# Editing a nanobody against a Thoeris anti-defense 2-like protein

The target is a Thoeris anti-defense 2-like domain-containing protein, and the sequence used here may cover just one domain of it.

Target sequence: MNYGQAIEGMKRGGAARRTVGSLVRIVERGTPLEYIEIVEAGVGRKPYVPTVADQLAEDWQIAQAPVKVVAA

Starting nanobody, 121 residues: QVQLVESGGGLVQAGGSLRLSCTASGYTSSFTAMAWYRQAPGKERELVAAINLFGRTHYADSVKGRFTISRDNTKNTVSLQMDSLKPEDTAVYYCNARDLGPGGSEYDNFWGQGTQVTVSS

In silico complex, binder last:
Amino acid sequence: MNYGQAIEGMKRGGAARRTVGSLVRIVERGTPLEYIEIVEAGVGRKPYVPTVADQLAEDWQIAQAPVKVVAA
Amino acid sequence: QVQLVESGGGLVQAGGSLRLSCTASGYTSSFTAMAWYRQAPGKERELVAAINLFGRTHYADSVKGRFTISRDNTKNTVSLQMDSLKPEDTAVYYCNARDLGPGGSEYDNFWGQGTQVTVSS
């Protein structure tokens, strides 16, 4: 799937990754603290900043079951 | 077992300052957000301030410009600097921390026992 489809999948609560790549997900969803995180081996959790390669990629896939919206 | 321990509450005159601190123990990961809530007698618990893992903050309108939230991720500590305190700020203040649960579908929420803040006129 393309980048836009991966974003829409994450909005439904899934996590996303490329065929070779780290997992990204929306966290604090539905709150003012909402962000997209990437979990990189050896680095840990960080804010996701998409590269041009990520934005143009078509090898995105949904990797996890839907996540509930965080209650305040 | 995860435990959140608040400190720094007490009695202060209007216009004064207090600094609340809360340290989480027994959690091996990072929290996606930490926050301070407060509850005054006869009122519902309300959000005061929150901060995510990367330092983005949110404040209730009633405390903007007077309160500052910060966190230390290496110690799992959240702090609330409270300046220009008013009698209306009198409440029990609760520390909150949360993260996605193991399945990635629900958040685990953790709460402290509360610390009393009393602002005398």
């Amino acid at each position: 799937m393309n980048y836009g489809q991966a974003i829409e999948g994450m909005k439904r609560g899934g996590a996303a990754r490329r065929t070779v790549g780290s997992l990204v997900r929306i966290v604090e969803r539905g709150t003012p603290l909402e962000y997209i995180e990437i979990v990189e081996a050896g680095v840990g959790r960080k804010p996701y900043v998409p590269t041009v390669a990520d934005q143009l990629a078509e090898d995105w896939q949904i990797a996890q079951a839907p996540v509930k919206v965080v209650a305040a | 077992q995860v435990q959140l321990v608040e400190s720094g509450g007490g009695l202060v005159q209007a216009g004064g300052s207090l600094r609340l601190s809360c340290t989480a123990s027994g959690y091996t990961s990072s929290f996606t957000a930490m926050a301070w809530y407060r509850q005054a007698p006869g009122k519902e618990r309300e959000l005061v301030a929150a901060i995510n893992l990367f330092g983005r903050t949110h404040y209730a309108d009633s405390v903007k410009g007077r309160f500052t939230i910060s966190r230390d991720n290496t110690k799992n500590t959240v702090s609330l600097q409270m300046d220009s305190l008013k009698p209306e700020d009198t409440a029990v203040y609760y520390c909150n921390a949360r993260d996605l649960g193991p399945g990635g579908s629900e958040y685990d929420n953790f709460w402290g026992q509360g610390t009393q803040v009393t602002v005398s006129s």

The site spans strands and loops. The target's strands offer hydrophobic surface at Val27, Tyr35, Val39 and Pro47, along with positive charges at Arg25 and Arg45. Its loops contribute the acidic Glu28, the stretch from Pro32 to Glu34, and Val67 and Lys68 near the chain's end. Numbering is sequential along each chain and follows no antibody scheme. All structures and binding effects described here come from computation, not measurement.

The starting nanobody uses all three binding loops, or CDRs. In CDR1, Thr32 and Ala33 rest against target Glu28. In CDR2, Asn52 and Phe54 together cover target Leu33, Tyr35 and Pro47. In CDR3, Arg98 forms a salt bridge with target Glu28, and Asp99 forms another with target Arg45. Each variant is built on, and compared with, the best design so far, called the reference.

Variant 1. The Gly101→Pro variant is predicted to gain binding strength over the starting design. The CDR3 glycine has no stable contact, whereas the proline's backbone hydrogen-bonds to target Arg25. The binder's Leu100 backbone also bonds to Arg25, while Pro102 reaches target Val39 and Arg98 reaches target Val70. Proline restricts backbone motion, so it may hold the loop in a shape that suits this surface. This variant becomes the reference.

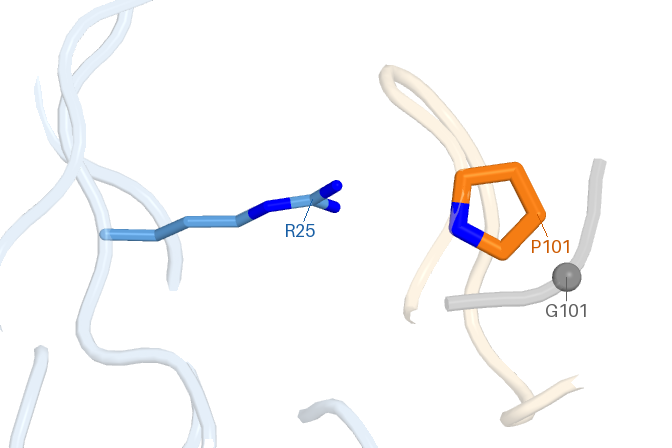
Gly101→Pro beside target Arg25, with the old binder laid onto the new pose, the old side chain in gray, the new one in orange and the target in blue. Dashes in these pictures mark polar contacts in a single prediction; a bond that most other predictions lack is treated as absent in the text.

Variant 2. With Arg56→Ile in place, modelled binding stays level. The CDR2 arginine hydrogen-bonds to the backbone of target Pro32 and Glu34, while isoleucine only grazes that loop. Binder Ser30 also loses its backbone bond to target Arg45. The contacts don't explain why these losses cost so little, and the reference is unchanged.

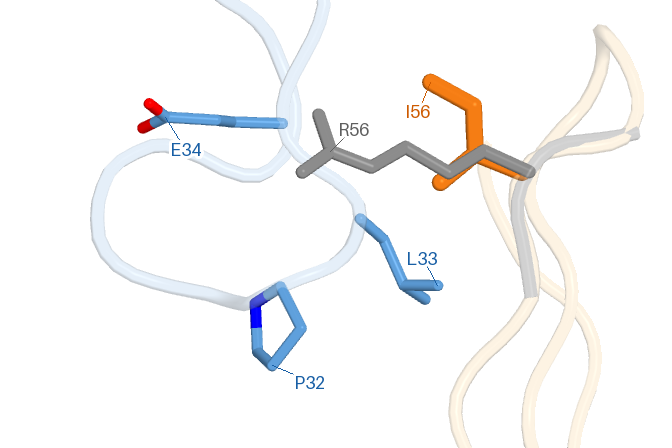
Arg56→Ile beside target Pro32, Leu33 and Glu34.

Variant 3. The Ala33→Tyr edit is neutral for predicted affinity. The larger CDR1 side chain keeps its contact with target Glu28 and extends to Leu33. Binder Arg56 and His58 now meet that leucine too, but Ala50 loses it, and Ser30 gives up its bond to target Arg45. Gains and losses may simply cancel, and the edit is not kept.

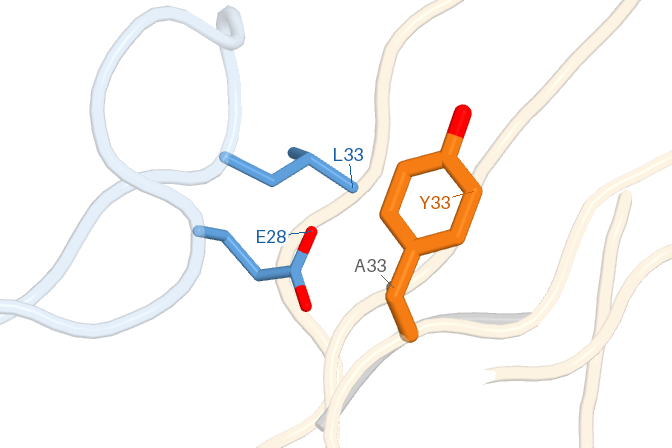
Ala33→Tyr with target Glu28 and Leu33.

Variant 4. For Leu100→Gln + Tyr107→Met, computed affinity declines relative to the reference. In CDR3, Gln100 keeps the backbone bonds to target Arg25 and Arg45 and adds a bond to the Lys68 backbone, but no longer lies against Arg25. Met107 still touches target Val70 but loses tyrosine's packing and hydrogen bond at Glu28. The salt bridge from binder Glu106 to target Lys68 also goes, as does Arg98's contact with Val70. Neither edit can be blamed alone, and the reference stands.

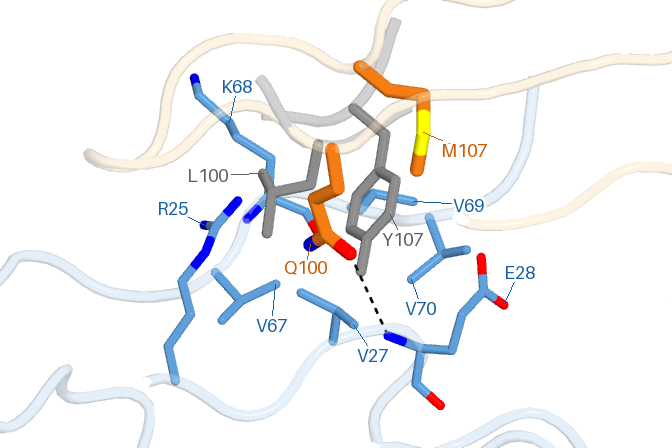
Leu100→Gln + Tyr107→Met among target Arg25, Val27, Glu28 and Val67 through Val70.

Variant 5. Ser30→Pro + Leu100→Gln + Gly104→Ser amounts to a predicted setback. Binder positions 30 and 100 keep their backbone bonds, but glutamine gives up leucine's packing against target Arg25, Val27 and Val67, and Ser104 loses glycine's backbone bond to Arg25. CDR3 also loses contacts with target Lys68 and Val70. The thinner interface may contribute, though the edits' separate effects are unknown. The variant is set aside.

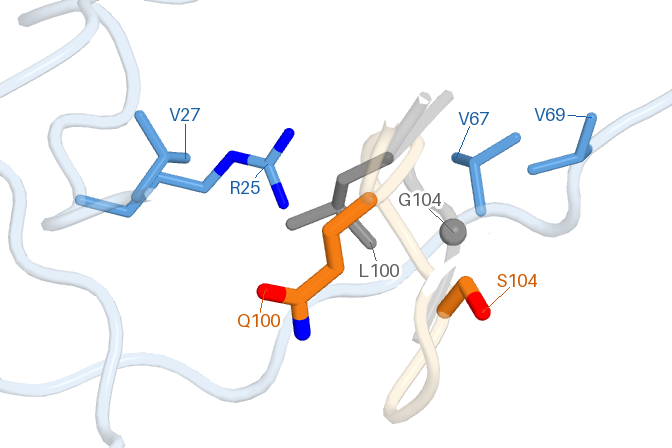
Leu100→Gln + Gly104→Ser near target Arg25, Val27, Val67 and Val69.

Variant 6. The Ala50→Val + Arg98→Trp + Tyr107→Lys variant loses a great deal of predicted strength and is dropped. It cannot be placed reliably on the target, so only the old contacts offer clues. Ala50 sits against target Leu33, while Arg98 and Tyr107 both engage Glu28. Replacing a salt-bridging arginine with a bulky, uncharged ring is a plausible cause, but the other edits may share the blame.

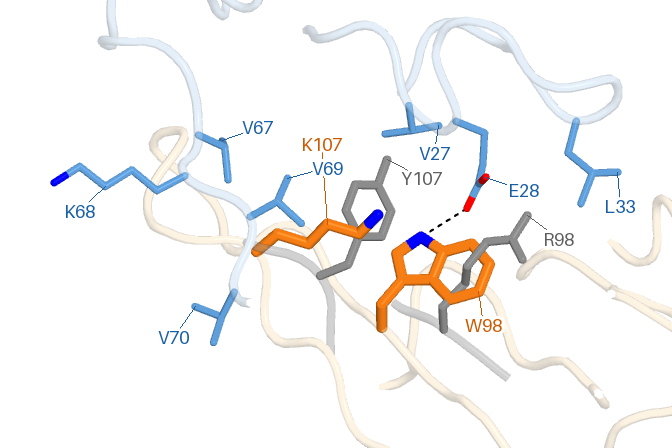
Arg98→Trp + Tyr107→Lys with target Val27, Glu28, Leu33 and Val67 through Val70.

Variant 7. With Phe54→Ile + Leu100→Gln + Gly104→Ser in place, predicted binding rises. Ile54 keeps the hydrophobic contact with target Tyr35 and Pro47, though not Lys46, and its neighbor Leu53 now settles against Pro47. CDR3 sheds much the same contacts as in variant 5, so those losses do not decide the outcome alone. The two variants differ only at positions 30 and 54, which suggests that isoleucine fits this patch better, that Pro30 is costly there, or both. All three edits enter the reference.

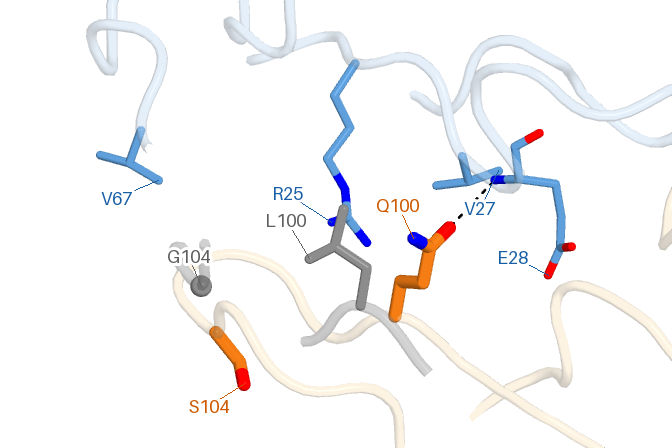
Leu100→Gln + Gly104→Ser near target Arg25, Val27, Glu28 and Val67.

Variant 8. The Gln100→Pro + Ser105→Pro edits reduce modelled affinity. Pro100 retains the backbone bonds to target Arg25 and Arg45 and adds packing against Arg25, and binder Tyr107 regains its bond to the Glu28 backbone. Position 105 remains at the fringe. These contacts don't account for the decline, although extra prolines might strain CDR3. Neither is kept.

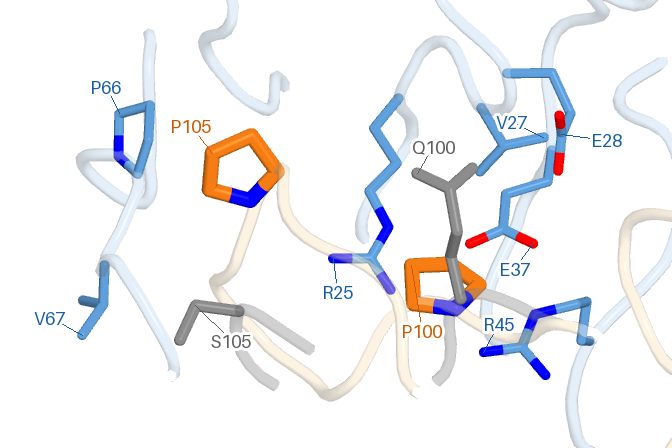
Gln100→Pro + Ser105→Pro with target residues including Arg25, Arg45, Pro66 and Val67.

Variant 9. For Ile54→Leu + Asp99→Gln + Tyr107→Val, computed affinity falls below the reference. Leucine covers target Tyr35 and Pro47 as isoleucine does, and Val107 loses only a marginal contact. Uncharged Gln99, however, cannot form aspartate's salt bridge with target Arg45. Binder Pro102 also leaves Arg45 and Arg56 loses its bond to target Glu34, while CDR3 gains some contact with Arg25. The missing charge pair is a likely but unisolated cause, and the reference stands.

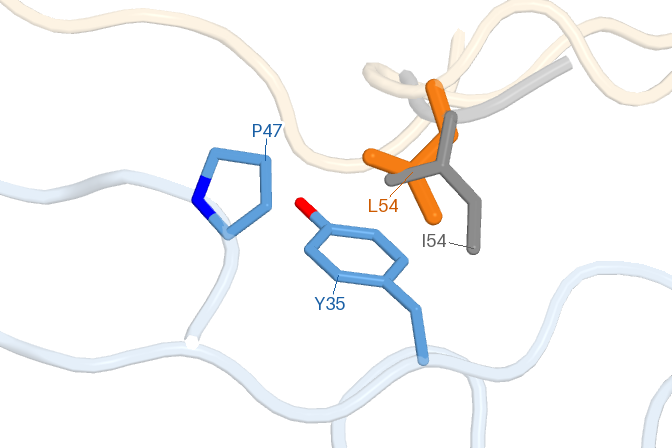
Ile54→Leu against target Tyr35 and Pro47.

Variant 10. Asn52→Tyr + Thr57→Ser + Gly103→Trp is a large predicted setback, with no dependable binding arrangement. In the reference, Asn52 nestles against target Leu33 and Tyr35 and hydrogen-bonds to the Leu33 backbone, whereas Thr57 and Gly103 hardly reach the target. Tyrosine may be too large for asparagine's place, though tryptophan could also distort CDR3. None of the edits is retained.

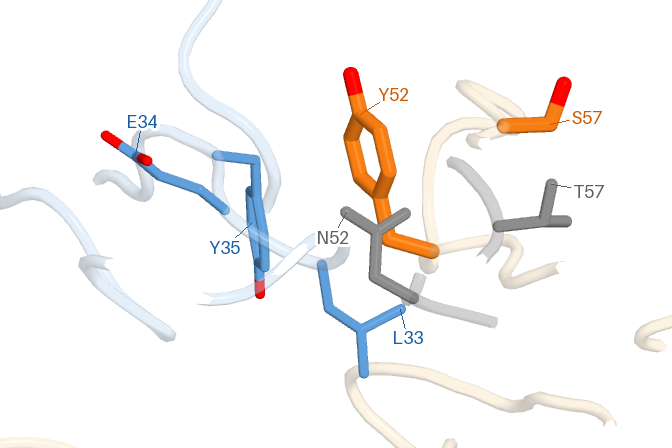
Asn52→Tyr + Thr57→Ser with target Leu33, Glu34 and Tyr35.

Variant 11. The His58→Asn + Tyr107→Met variant gains predicted strength over the reference. Histidine touches only target Pro32, while the smaller asparagine lies against both Pro32 and Leu33. Met107 makes no lasting contact, but the tyrosine it replaces now only skims the target, so there is less to lose than in variant 4. A closer CDR2 fit may explain the gain, though neither edit is tested alone. Both are carried forward.

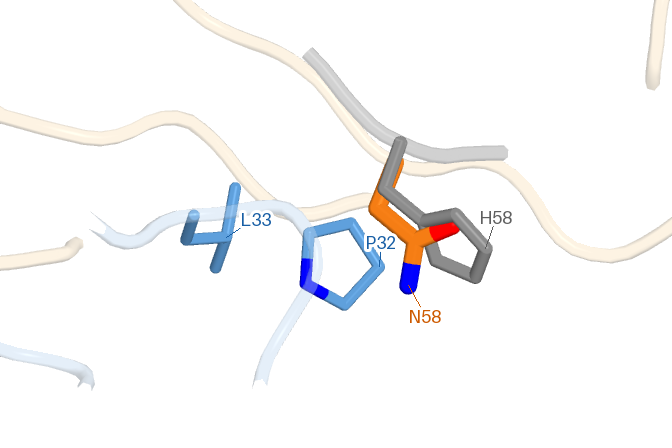
His58→Asn beside target Pro32 and Leu33.

Variant 12. With Arg56→Val in place, modelled binding falls. Valine's short, nonpolar side chain cannot donate arginine's hydrogen bonds to the backbone of target Pro32 and Glu34. Binder Gln100 also loses the contacts it now makes with target Val27 and the Glu28 backbone. Isoleucine gives up the same CDR2 bonds without penalty in variant 2, so their value seems to depend on the replacement or the surrounding design. Arg56 stays.

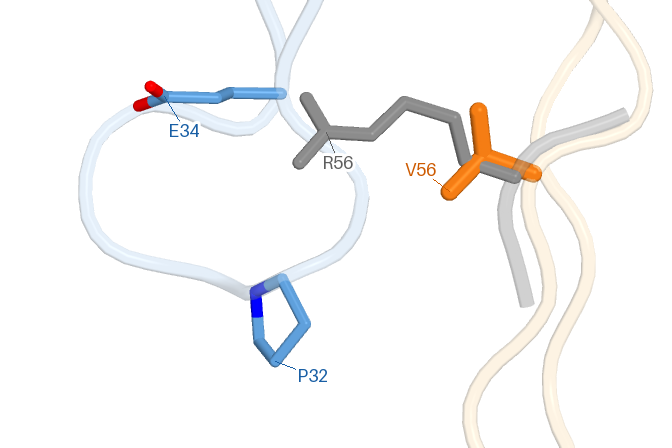
Arg56→Val beside target Pro32 and Glu34.

Variant 13. The Arg56→Leu + Ser104→Tyr + Asn109→Trp edits reduce predicted affinity. Leu56 also forfeits the bonds to the target's loop, and binder Ala33, Ala50 and Gln100 lose their packing against target Glu28, Leu33 and Val27, respectively. Tyr104 reaches target Lys68 and Pro101 regains its bond to Arg25, while position 109 stays out of contact. The gains apparently fail to cover the losses, and the reference is unchanged.

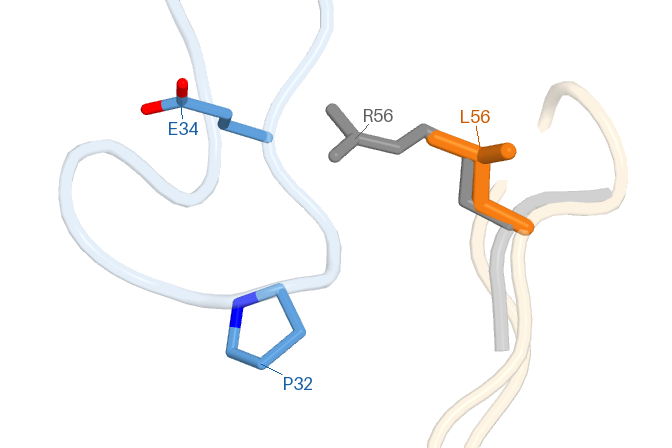
Arg56→Leu beside target Pro32 and Glu34.

Variant 14. For Ile51→Tyr + Asn52→Met + Pro101→Glu, computed affinity drops steeply, and the binder's position becomes uncertain. Methionine cannot reproduce asparagine's hydrogen bond to the target Leu33 backbone. Ile51 and Pro101 only brush the target in the reference, but replacing them could reshape CDR2 and CDR3. Any of these changes might matter, and all are discarded.

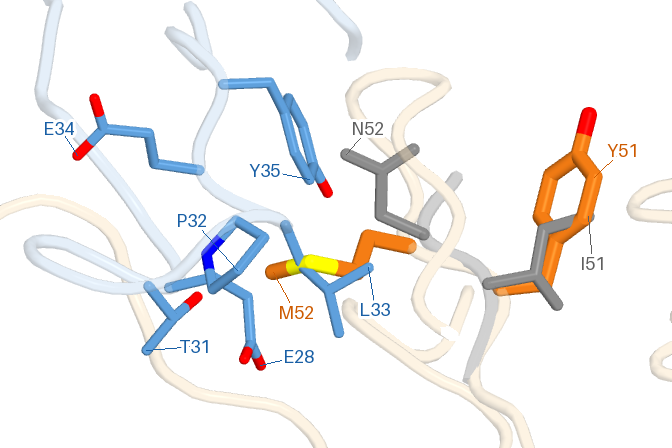
Ile51→Tyr + Asn52→Met, with the variant laid onto the earlier design's pose, near target Glu28 and Thr31 through Tyr35.

Variant 15. Thr32→Ser + Arg98→Asn + Asp99→Lys is a severe setback in the predictions, leaving no trustworthy complex to inspect. Thr32 normally rests on target Val27 and Tyr35 and hydrogen-bonds to Glu28, and serine lacks its methyl group. Asn98 removes the charge that pairs with target Glu28, while Lys99 would put a positive charge opposite Arg45. Broken charge complementarity is a reasonable inference, and the variant is dropped.

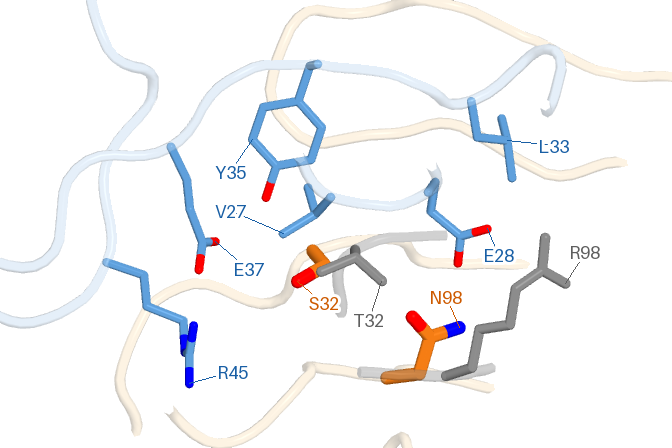
Thr32→Ser + Arg98→Asn with target residues including Val27, Glu28, Tyr35 and Arg45.

Variant 16. The Asp99→Glu + Gln100→Pro + Ser104→Tyr variant loses modelled strength against the reference. Glu99 preserves the salt bridge, and Tyr104 leans on target Arg25. Pro100 engages Arg45 but loses glutamine's contacts with Arg25, Val27 and Glu28, and binder Pro102 comes away from both arginines. Together with variant 8, this hints that proline suits position 100 poorly, though it is never tested alone. The edits are not kept.

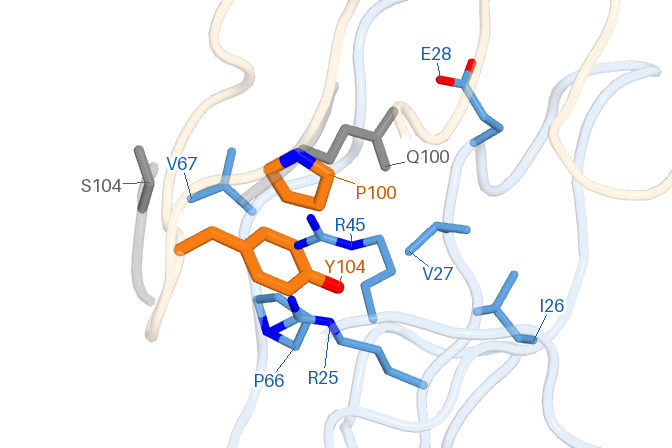
Gln100→Pro + Ser104→Tyr with target residues including Arg25, Val27, Glu28 and Arg45.

Variant 17. With Ser30→Pro + Gly103→Ser in place, predicted binding stays level. Pro30 gains a glancing contact with target Arg45, and Ser103 loses an equally faint one with Gln64. Both sit at the edge of the interface, which probably explains the tolerance. The reference remains as it is.

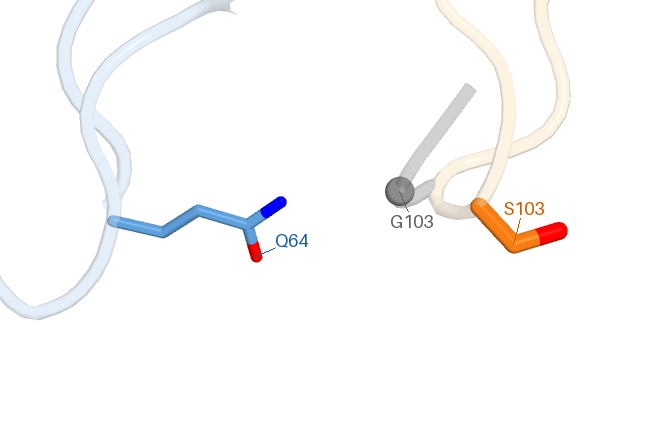
Gly103→Ser near target Gln64.

The best design overall is variant 11, which carries Phe54→Ile + His58→Asn + Leu100→Gln + Gly101→Pro + Gly104→Ser + Tyr107→Met. It is predicted to bind far better than the starting nanobody, with moderate confidence in the modelled interface.

Final sequence: QVQLVESGGGLVQAGGSLRLSCTASGYTSSFTAMAWYRQAPGKERELVAAINLIGRTNYADSVKGRFTISRDNTKNTVSLQMDSLKPEDTAVYYCNARDQPPGSSEMDNFWGQGTQVTVSS

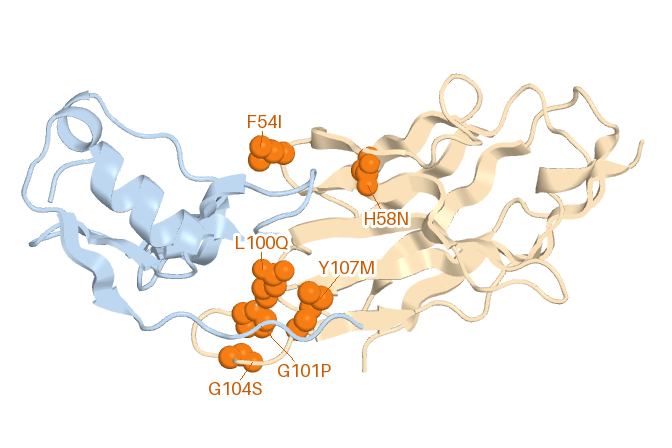
The whole final complex, with the target in pale blue, the binder in pale orange and the side chains that differ from the start as orange spheres.

Against this target, the predictions favor matched charges in CDR3: binder Arg98 opposite target Glu28, and an acidic residue at 99 opposite Arg45. Next along the loop, Gln100 offers its backbone to target Arg25 and Arg45, and Pro102 lies against both arginines and Val39. Pro101, the only edit to bring a predicted gain on its own, probably helps by shaping this stretch. In CDR1, the small Thr32 and Ala33 fit around target Val27 and Glu28.

In CDR2, the favored design puts the aliphatic Leu53 and Ile54 over target Tyr35 and Pro47. Compact residues, Ala50, Asn52 and Asn58, surround target Leu33, while Asn52 and Arg56 supply hydrogen bonds to that loop's backbone.

The predictions argue against removing or reversing the charges at binder positions 98 and 99, enlarging Asn52, or putting proline at 100, although each warning rests on combined edits. Hydrophobic replacements for Arg56 are neutral at best, while peripheral positions such as 30 and 103 appear to leave some room for change.